Translation initiation factors help start protein synthesis, and the target here was one such factor from Bacteroidota, possibly a single domain of it. The binder was an antibody Fv made of a heavy-chain variable domain (VH, here HC) and a light-chain variable domain (VL, here LC). Nothing was measured: structures were modelled, and each binding effect was a prediction read from the modelled interface.

Target sequence: MSQQKKTGLSSLGGLVFSTNPDAMKEEPEEEISTPEPREQKLRVILDRKQRAGKIVTLVEGFVGQEEDFQALGKKIKTKCGTGGSAKDAVILIQGDYKQKIAAWLIEWGYSKTKAV

Starting design: VH: EVQLVESGAEVKKPGASVKVSCKASGYSTMYQYIHWVRQAPGQRLEWMGWINLFSGSTKYSQKFQDRVTITRDTSASTAYMELSSLRSEDTAIYYCARQEYRDLEDRGLKRALGLAYWGQGTLVTVSS VL: QSALTQPASVSGSPGQSITISCTGTSSNIGRNNFVSWFQQHPGKAPKLMLYDVSKRASGVSSRFSGSKSGNTASLTISGLQAEDEADYYCSSSAGKYTKVFGGGTKLTVL

In silico complex, binder last:
């Protein structure tokens, strides 16, 4: 099913974007696939703005299918062994895992990952 | 080059189960959907289901959903199809297959095309 | 899912053109452009010939062409050759990567 209709990309099988997908030339047809890891431009960021001085590590910039985004979030959470979430195209991990997550992402093929 | 290599032929008795493997090799197959398609002798191709090798998500044909289980081993780029409660009608060649992809040149998004890559097929024979 | 309907067999002579039809519903053919065609020789895995109704797979001769009208897709093979003798299957996607196949058509080259 093509896009027109797919504010929030529901007809695209749950594609995940950090911003509006208006850069697409035509409404995507069904069966759009997640970019290969080496084409993803992930950013790993420490965030201290949370209350009580808690530190979280954020992974931003993922593009692709919702199921693949959730799977990446689960992989990172499991590797860290700590709390986290994957929501709204952002993976959140409790604690300071910036350098470790960036290294793991690069090891898993996300070669354009930057720790910011 | 993408290649799909399946496990060898199997002979089973009615009521048993069979598990066929499909190892995907070639460049960057992380977010790939592996399909299973069977063909009884002289019969049509039947789509059985797919698995996303990265997420582990599956989708099954309604005809097979009660007897088929598709799994994967993420560390080996391998999908497995297990068919239970075998009957003589399940004698068939079981193929794994994968779609070709075209770059959309938008943040690396790709569009799936036709099923361009097929395993060599695994003959499963069910006889008493 | 409904299967796609193909004729059981077609035949033609070397040099002629033939057309194989593939009829489905509005949801899997009429409004859907994910139609593919496969060639299968005895004992071999299917080979993708066309995808997206009319696009040729890599290395496929321009003698193979495809079209769609309403709920019917068509594969046309021009300049028939003996090697074209095979079974031909159409397929389409019914959303979320699901697939449905036609019953197959045996092409005989006489």
């Amino acid at each position: 099913m093509s896009q027109q209709k797919k504010t929030g990309l529901s007809s695209l099988g749950g594609l995940v974007f950090s911003t509006n997908p208006d850069a697409m030339k035509e409404e995507p047809e069904e069966e759009i696939s997640t970019p290969e890891p080496r084409e993803q431009k992930l950013r790993v960021i420490l965030d201290r703005k949370q209350r009580a001085g808690k530190i979280v590590t954020l992974v931003e910039g993922f593009v692709g299918q919702e199921e693949d985004f959730q799977a990446l979030g689960k992989k990172i959470k499991t590797k860290c062994g700590t709390g986290g979430s994957a929501k709204d195209a952002v993976i959140l991990i409790q604690g300071d895992y910036k350098q470790k997550i960036a290294a793991w992402l690069i090891e898993w093929g996300y070669s354009k990952t930057k720790a910011v | 080059e993408v290649q799909l290599v399946e496990s060898g032929a199997e002979v089973k008795k009615p009521g048993a189960s069979v598990k066929v493997s499909c190892k995907a090799s070639g460049y960057s197959t992380m977010y790939q959907y592996i399909h299973w398609v069977r063909q009884a002798p002289g019969q049509r191709l039947e789509w059985m289901g797919w698995i996303n090798l990265f997420s582990g998500s599956t989708k099954y044909s309604q005809k097979f959903q009660d007897r088929v289980t598709i799994t994967r081993d993420t560390s080996a780029s391998t999908a497995y199809m297990e068919l239970s409660s075998l009957r003589s009608e399940d004698t068939a060649i079981y193929y794994c297959a994968r779609q070709e992809y075209r770059d959309l040149e938008d943040r690396g998004l790709k569009r799936a095309l036709g099923l361009a890559y097929w395993g060599q097929g695994t003959l499963v024979t069910v006889s008493s | 899912q409904s299967a796609l309907t193909q004729p059981a067999s077609v035949s033609g002579s070397p040099g002629q053109s033939i057309t194989i039809s593939c009829t489905g519903t509005s949801s899997n053919i009429g409004r859907n452009n994910f139609v593919s065609w496969f060639q299968q020789h005895p004992g071999k895995a299917p080979k993708l010939m066309l995808y997206d109704v009319s696009k040729r797979a890599s290395g496929v001769s321009s003698r193979f062409s495809g079209s769609k009208s309403g709920n019917t897709a068509s594969l046309t093979i021009s300049g028939l050759q003996a090697e074209d003798e095979a079974d031909y299957y159409c397929s389409s996607s019914a959303g979320k990567y699901t697939k449905v196949f036609g019953g197959g058509t045996k092409l005989t080259v006489l």

Residues are numbered sequentially along each chain. The starting design sat on an acidic, proline-containing loop of the target, running from E27 to P37, and on a neighboring patch that included V63, E67, D68, A71 and L72. HC CDR-H1 placed Y31 against T34, P35, E36, P37 and D68, with an H-bond to Y110. In CDR-H2, N52 H-bonded to E67 and D68, while F54 lay against D68, A71 and L72. CDR-H3 ran beside the loop, with backbone pairing to E31 and S33, contacts from L109 to I32 and P35, and a salt bridge from K110 to E39. The LC covered the acidic end of the loop: F34, S93, Y97 and K99 all met E31.

The first variant paired two CDR-H3 edits, HC Y101P and HC G108Y. Together these substitutions were predicted to reduce affinity for the target greatly, so the starting design remained the working design. Y101 had rested on the target's S33, and G108 had made only slight contact with P35 and E39. The variant's pose was too uncertain for its new contacts to be read. One inference is that P101, lacking the aromatic ring, could not replace Y101 against S33, but the pair leaves the blame unassigned.

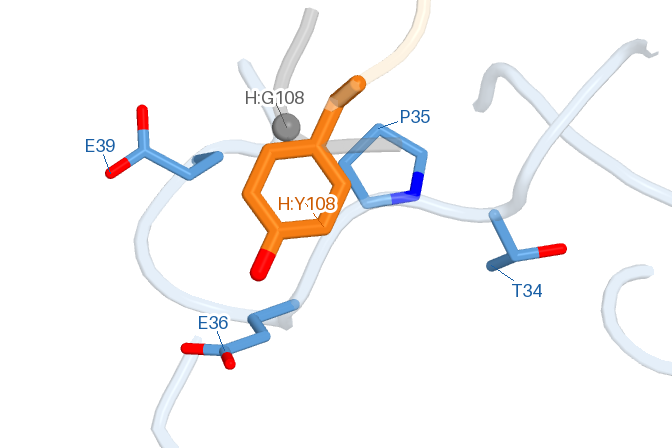
HC G108Y, with the old residue in gray, the new side chain in orange and target residues T34, P35, E36 and E39 in blue. Here and below, any dashes link polar atoms that lie close in one sampled model; some don't hold up in repeat predictions, and the text doesn't count them.

Next came HC F54K in CDR-H2 with HC R111K in CDR-H3. Set against the working design, this variant was predicted to bind much more weakly, and it was set aside. F54 had packed against the target's D68, A71 and L72, and R111 against I32. No reliable placement emerged for either lysine. A charged chain is probably a poor substitute for an aromatic ring beside A71 and L72, although the two edits were not separated.

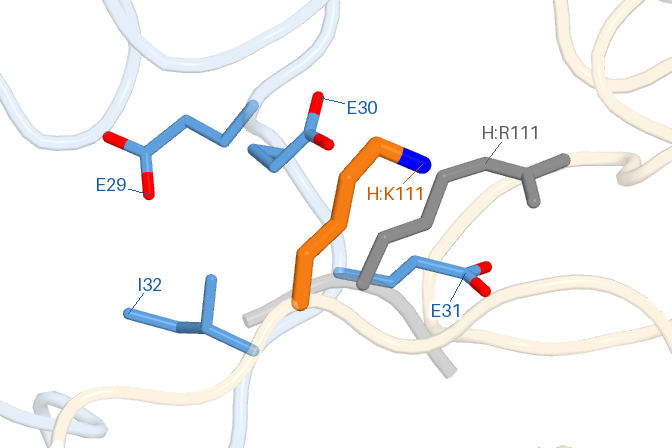
HC R111K beside target residues E29, E30, E31 and I32.

HC Y31H in CDR-H1 was then combined with LC K99A in CDR-L3. The two edits were predicted to weaken binding to the target severely, and the working design was unchanged. Y31 had contacted T34 through P37 and D68 and H-bonded to Y110; K99 had formed a salt bridge with E31. The modelled pose was again too unsure to show what replaced them. Alanine cannot form a salt bridge, and histidine lacks tyrosine's phenol group, so either loss may have contributed.

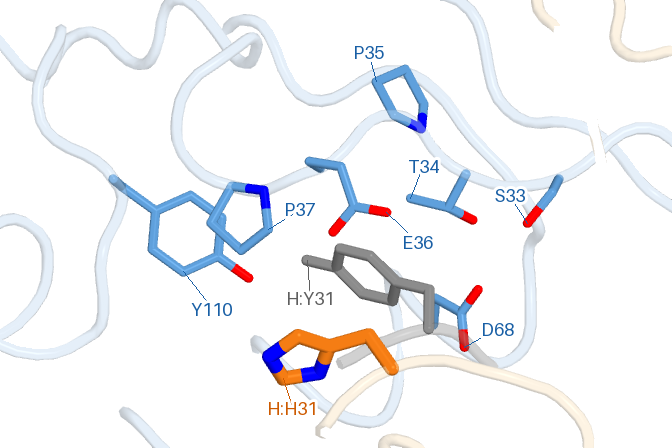
HC Y31H, laid onto the earlier design's pose, with target residues S33, T34, P35, E36, P37, D68 and Y110.

LC N32T changed a CDR-L1 residue that had no lasting contact with the target. The N32T variant of the binder was predicted to gain affinity, a plain improvement, and it became the working design. T32 did not touch the target either. Elsewhere, HC L109 gained packing on M24, HC K110 on S33 and LC Y97 on E30, while Y97 lost its backbone H-bond to E31 and K99 its salt bridge with E31. These mixed changes do not explain the gain.

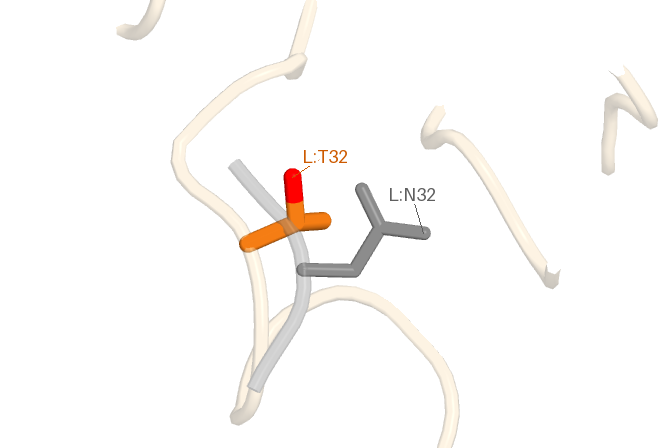
LC N32T, with no target residue close enough to be drawn.

HC Y31L returned to CDR-H1, this time as a single edit. In the Y31L variant, recognition of the target was predicted to be much poorer, and the substitution was not kept. In the working design Y31 packed on T34, P35, E36, P37 and D68, H-bonded to Y110 and made a backbone H-bond to S33. The leucine's contacts could not be read with confidence. Leucine is nonpolar but has neither an aromatic ring nor a hydroxyl, which is the likeliest reason for the loss.

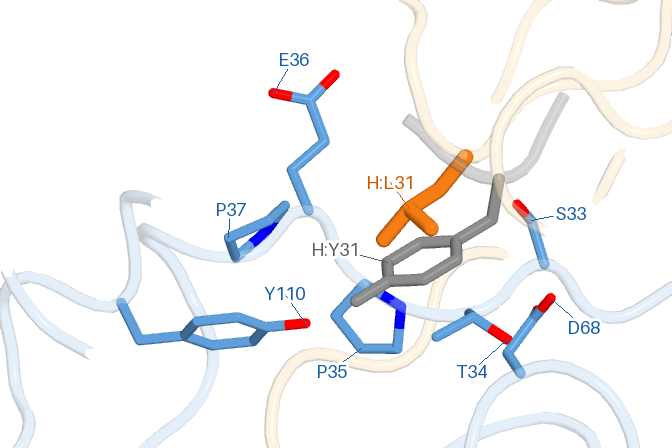
HC Y31L with target residues S33, T34, P35, E36, P37, D68 and Y110.

HC Y31F kept the ring at that position and was joined by HC D106R in CDR-H3. The paired substitutions were predicted to reduce affinity for the target greatly, and the working design stood. F31 still packed on T34, P35, E36, P37 and D68, but the H-bonds to Y110 and S33 were gone. Position 106 moved from slight contact with M24 to slight contact with A23, while HC R107 lost F17 and V63 and L109 lost M24. The missing hydroxyl may have mattered, but D106R could also have contributed.

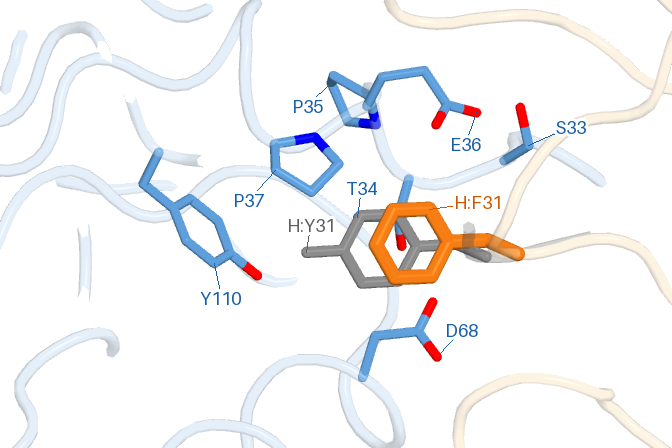
HC Y31F with target residues S33, T34, P35, E36, P37, D68 and Y110.

HC Y33H in CDR-H1 was tried with HC D106E in CDR-H3. Compared with the working design, this variant was predicted to bind far more weakly, and neither edit was carried forward. Y33 had packed on E31, whereas H33 only grazed E67. E106 made slight contact with T7 instead of M24. A new H-bond from HC S28 to E36 and a restored salt bridge from LC K99 to E31 did not make up the predicted deficit. The smaller histidine ring may have left a gap near E31.

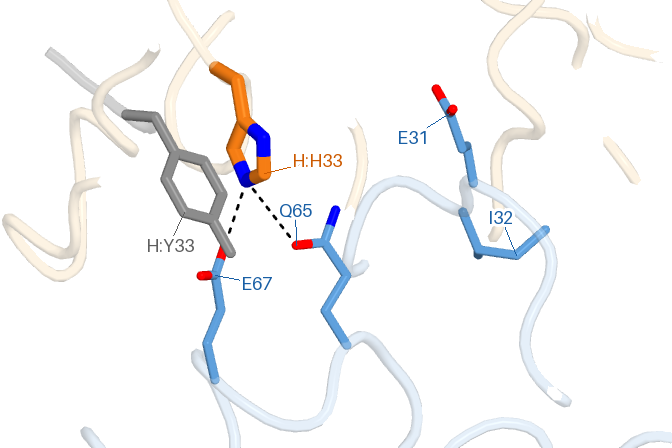
HC Y33H with target residues E31, I32, Q65 and E67.

HC S55Y in CDR-H2 and LC Y97F in CDR-L3 were introduced together. They were predicted to strengthen binding to the target, a plain gain, and both entered the working design. S55 had touched only E67; Y55 packed on T34, F62, D68 and A71 and H-bonded to Y110. F97 gave up Y97's H-bonds to Q65 and the I32 backbone but lay against E31, I32, S33 and Q65. The pose shifted, and HC Y33 gained contacts with S33 and T34 while M30 and Y31 lost some packing. The larger side chain at HC 55 probably helped, although the pair was not separated.

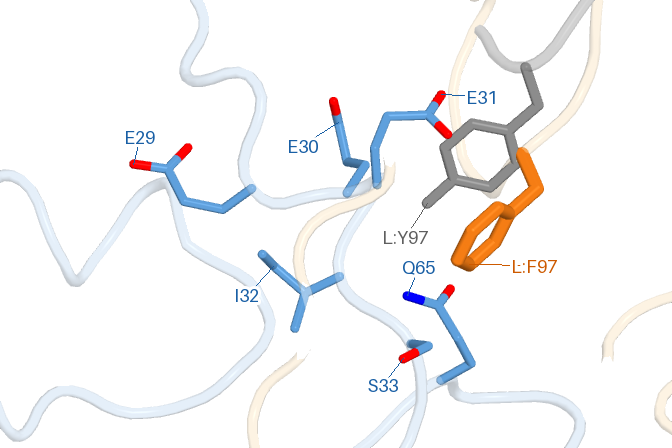
LC Y97F with target residues E29, E30, E31, I32, S33 and Q65.

HC Y33D was paired with LC R31H in CDR-L1. The doubly changed variant of the binder was predicted to keep its affinity, roughly matching the working design, which was retained. Y33 had packed on S33 and D68 and H-bonded to T34 and D68; D33 merely brushed S33. LC R31's salt bridge with E30 gave way to slight contacts with E26, E27 and P28. In a shifted pose, HC Y55 added an H-bond to the P35 backbone and packing on P37, which may have offset these losses.

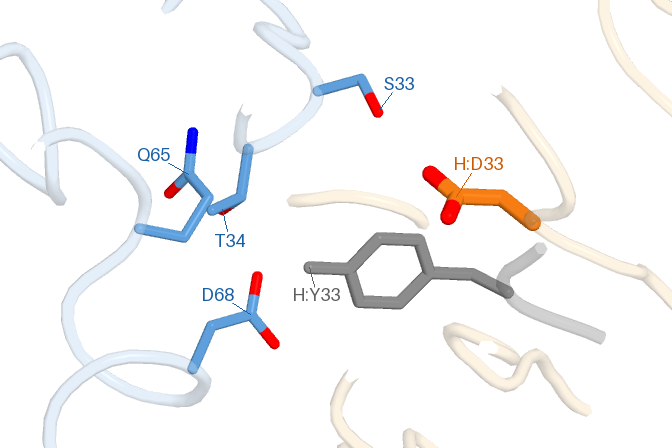
HC Y33D with target residues S33, T34, Q65 and D68.

HC Y55N was combined with LC K96Y in CDR-L3. In this variant, recognition of the target was predicted to be far poorer, and the working design kept Y55 and K96. Y55's packing on T34, F62, D68 and A71 and its H-bond to Y110 were replaced by one H-bond from N55 to D68. Y96 only grazed E30. The pose moved and HC Y33 lost its contacts with S33 and T34. Asparagine is too small to cover the same surface, a probable factor, though K96Y may have added to the loss.

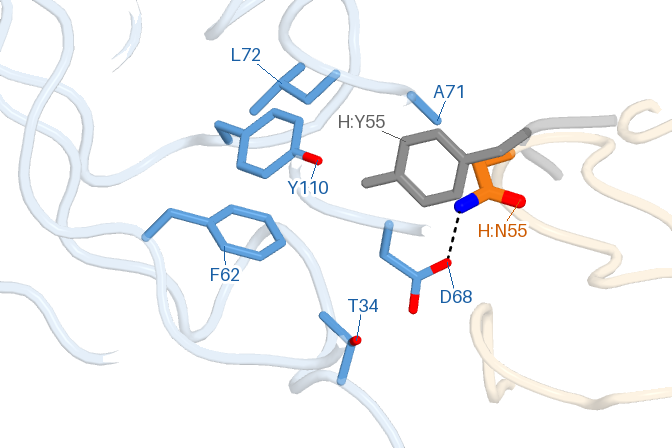
HC Y55N with target residues T34, F62, D68, A71, L72 and Y110.

HC K59Y in CDR-H2 accompanied LC A94V in CDR-L3. The combined substitutions were predicted to enhance affinity for the target plainly, and both were carried forward. K59 had formed a salt bridge with E67; Y59 packed on that same residue instead. V94 made slight contact with E31, where A94 had made none that lasted, and neighboring LC K96 gained a backbone pairing with E30. The contacts do not show why packing should outdo a salt bridge here, or which edit mattered.

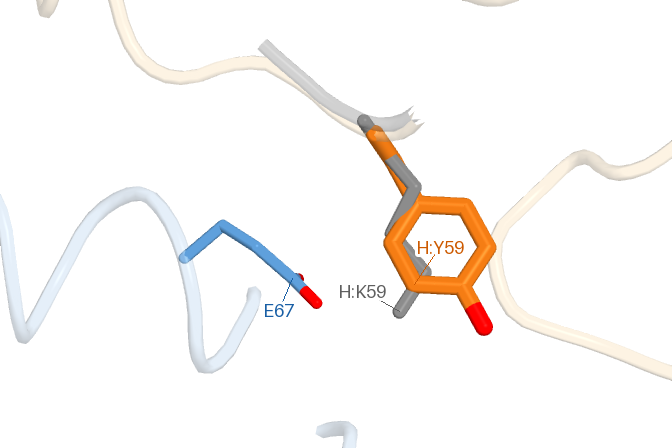
HC K59Y with target residue E67.

HC Y33D was tested again, now in the updated working design and beside LC R31S. This variant was predicted to bind more weakly than the working design, by a plain margin, and was dropped. D33 lost all of Y33's contacts with S33, T34 and D68. LC position 31 had no steady contact before or after. HC Y55 again reached P35 and P37, but HC Y31 lost E36 and P37 and W50 lost E67. Aspartate's small, negatively charged side chain is a poor replacement for tyrosine near D68, though the earlier near-neutral result tempers that inference.

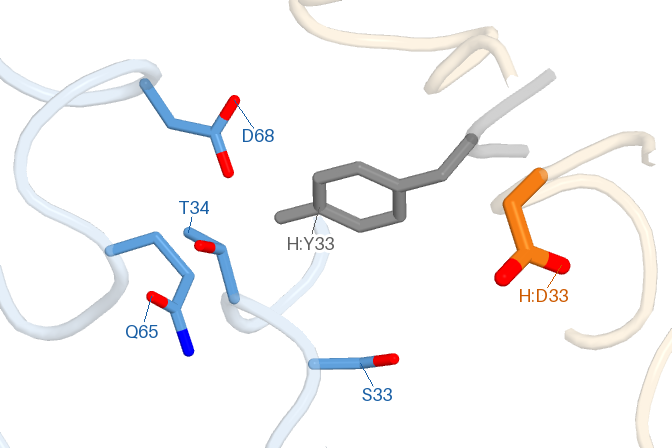
HC Y33D with target residues S33, T34, Q65 and D68.

HC N52K in CDR-H2 was joined by LC F97K in CDR-L3. The pair was predicted to weaken binding to the target severely, so N52 and F97 stayed. K52 actually gained salt bridges with E67 and D68 and an H-bond to Q65. K97, by contrast, lost all of F97's packing on E31, I32, S33 and Q65. The pose shifted, and HC Y33 gave up S33 and T34. Losing the aromatic surface at LC 97 may have outweighed the added charge pairing.

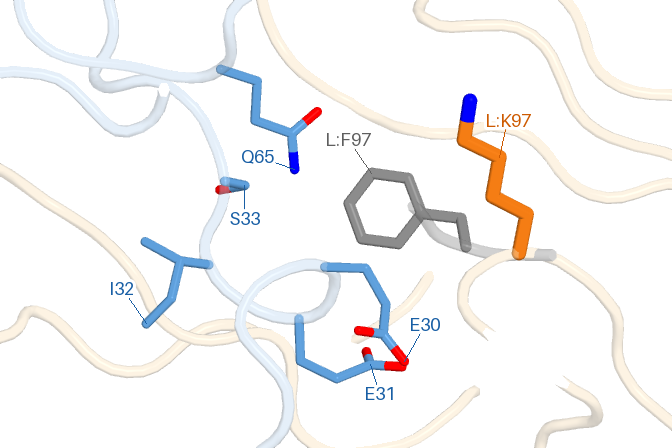
LC F97K with target residues E30, E31, I32, S33 and Q65.

HC F54V was a single edit in CDR-H2. The F54V variant of the binder was predicted to keep its affinity, and the working design retained F54. Both side chains packed on P37. Y55 gained contacts with P35, P37 and Q40, while Y31 lost P37 and both Y33 and N52 lost packing on D68. Since both residues are nonpolar, either could plausibly serve beside the proline.

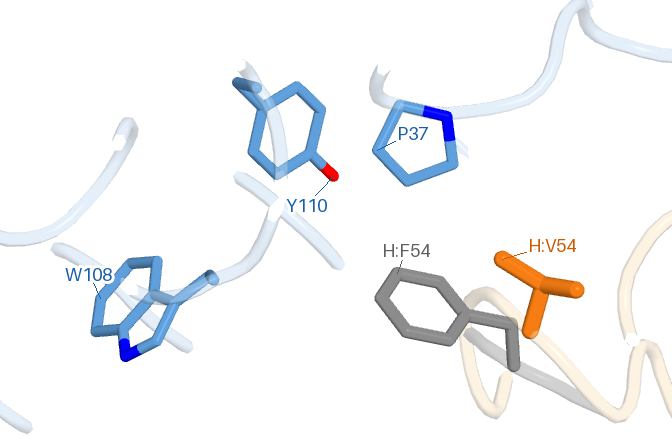
HC F54V with target residues P37, W108 and Y110.

HC R111H was a single edit in CDR-H3. In the R111H variant, recognition of the target was predicted to be plainly poorer, and R111 was kept. R111 had formed a salt bridge with E27 and packed on I32; H111 made only slight contact with E31 and I32. LC K96 also exchanged its backbone pairing with E30 for packing on E67, and K99 regained its salt bridge with E31. Histidine is shorter and usually carries less positive charge, which probably cost the link to E27.

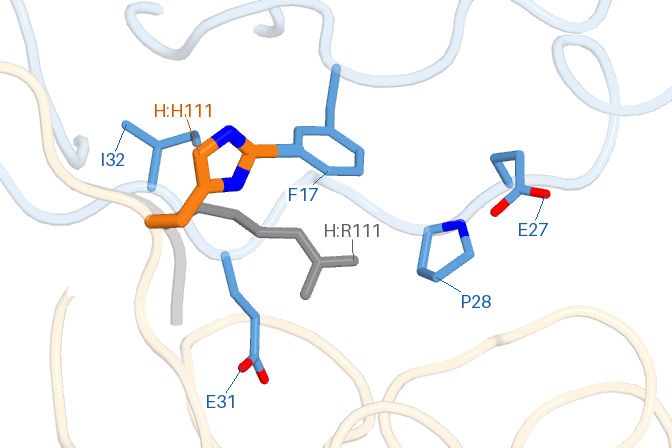
HC R111H with target residues F17, E27, P28, E31 and I32.

The best design overall was therefore the one carrying HC S55Y and K59Y with LC N32T, A94V and Y97F. It was predicted to bind far better than the starting design.

Final design: VH: EVQLVESGAEVKKPGASVKVSCKASGYSTMYQYIHWVRQAPGQRLEWMGWINLFYGSTYYSQKFQDRVTITRDTSASTAYMELSSLRSEDTAIYYCARQEYRDLEDRGLKRALGLAYWGQGTLVTVSS VL: QSALTQPASVSGSPGQSITISCTGTSSNIGRTNFVSWFQQHPGKAPKLMLYDVSKRASGVSSRFSGSKSGNTASLTISGLQAEDEADYYCSSSVGKFTKVFGGGTKLTVL

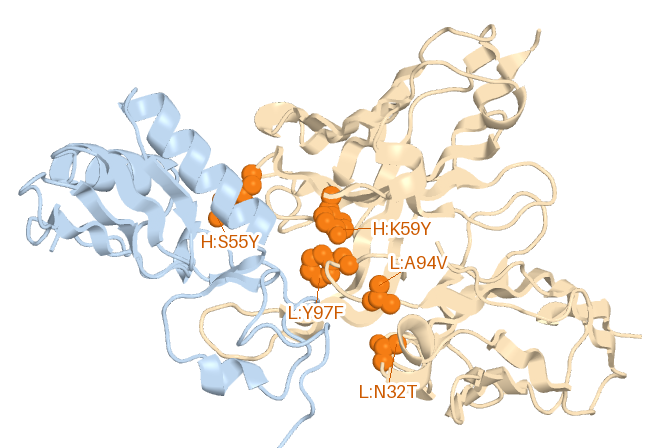
The whole final complex, with the target in pale blue, the binder in pale orange and the side chains that differ from the start as orange spheres.

The predictions favor a binder that lays aromatic side chains along the target's S33 to P37 loop and the nearby D68 surface, with positive charge reserved for the acidic stretch. HC 31 favored tyrosine: H, L and F all fared much worse, though only L was tested alone, and all three trials preceded the shift in pose. HC 55 appeared to want a large aromatic that could also H-bond, as Y55 did with Y110; serine and asparagine looked inferior, but always alongside a second edit. HC 33 was best left as tyrosine, since histidine coincided with a large loss and aspartate with one neutral and one poorer result. HC 54 tolerated F or V against P37, while lysine there belonged to a failed pair. HC 59 did well as tyrosine against E67, with A94V sharing the credit. At HC 111, arginine suited E27 and I32; histidine alone was worse, and lysine was tried only in a pair. LC 97 called for an aromatic against E31, I32, S33 and Q65, and lysine was best avoided, subject to the doubt left by N52K. The benefit of LC N32T remained unexplained, a reminder that useful positions need not touch the target.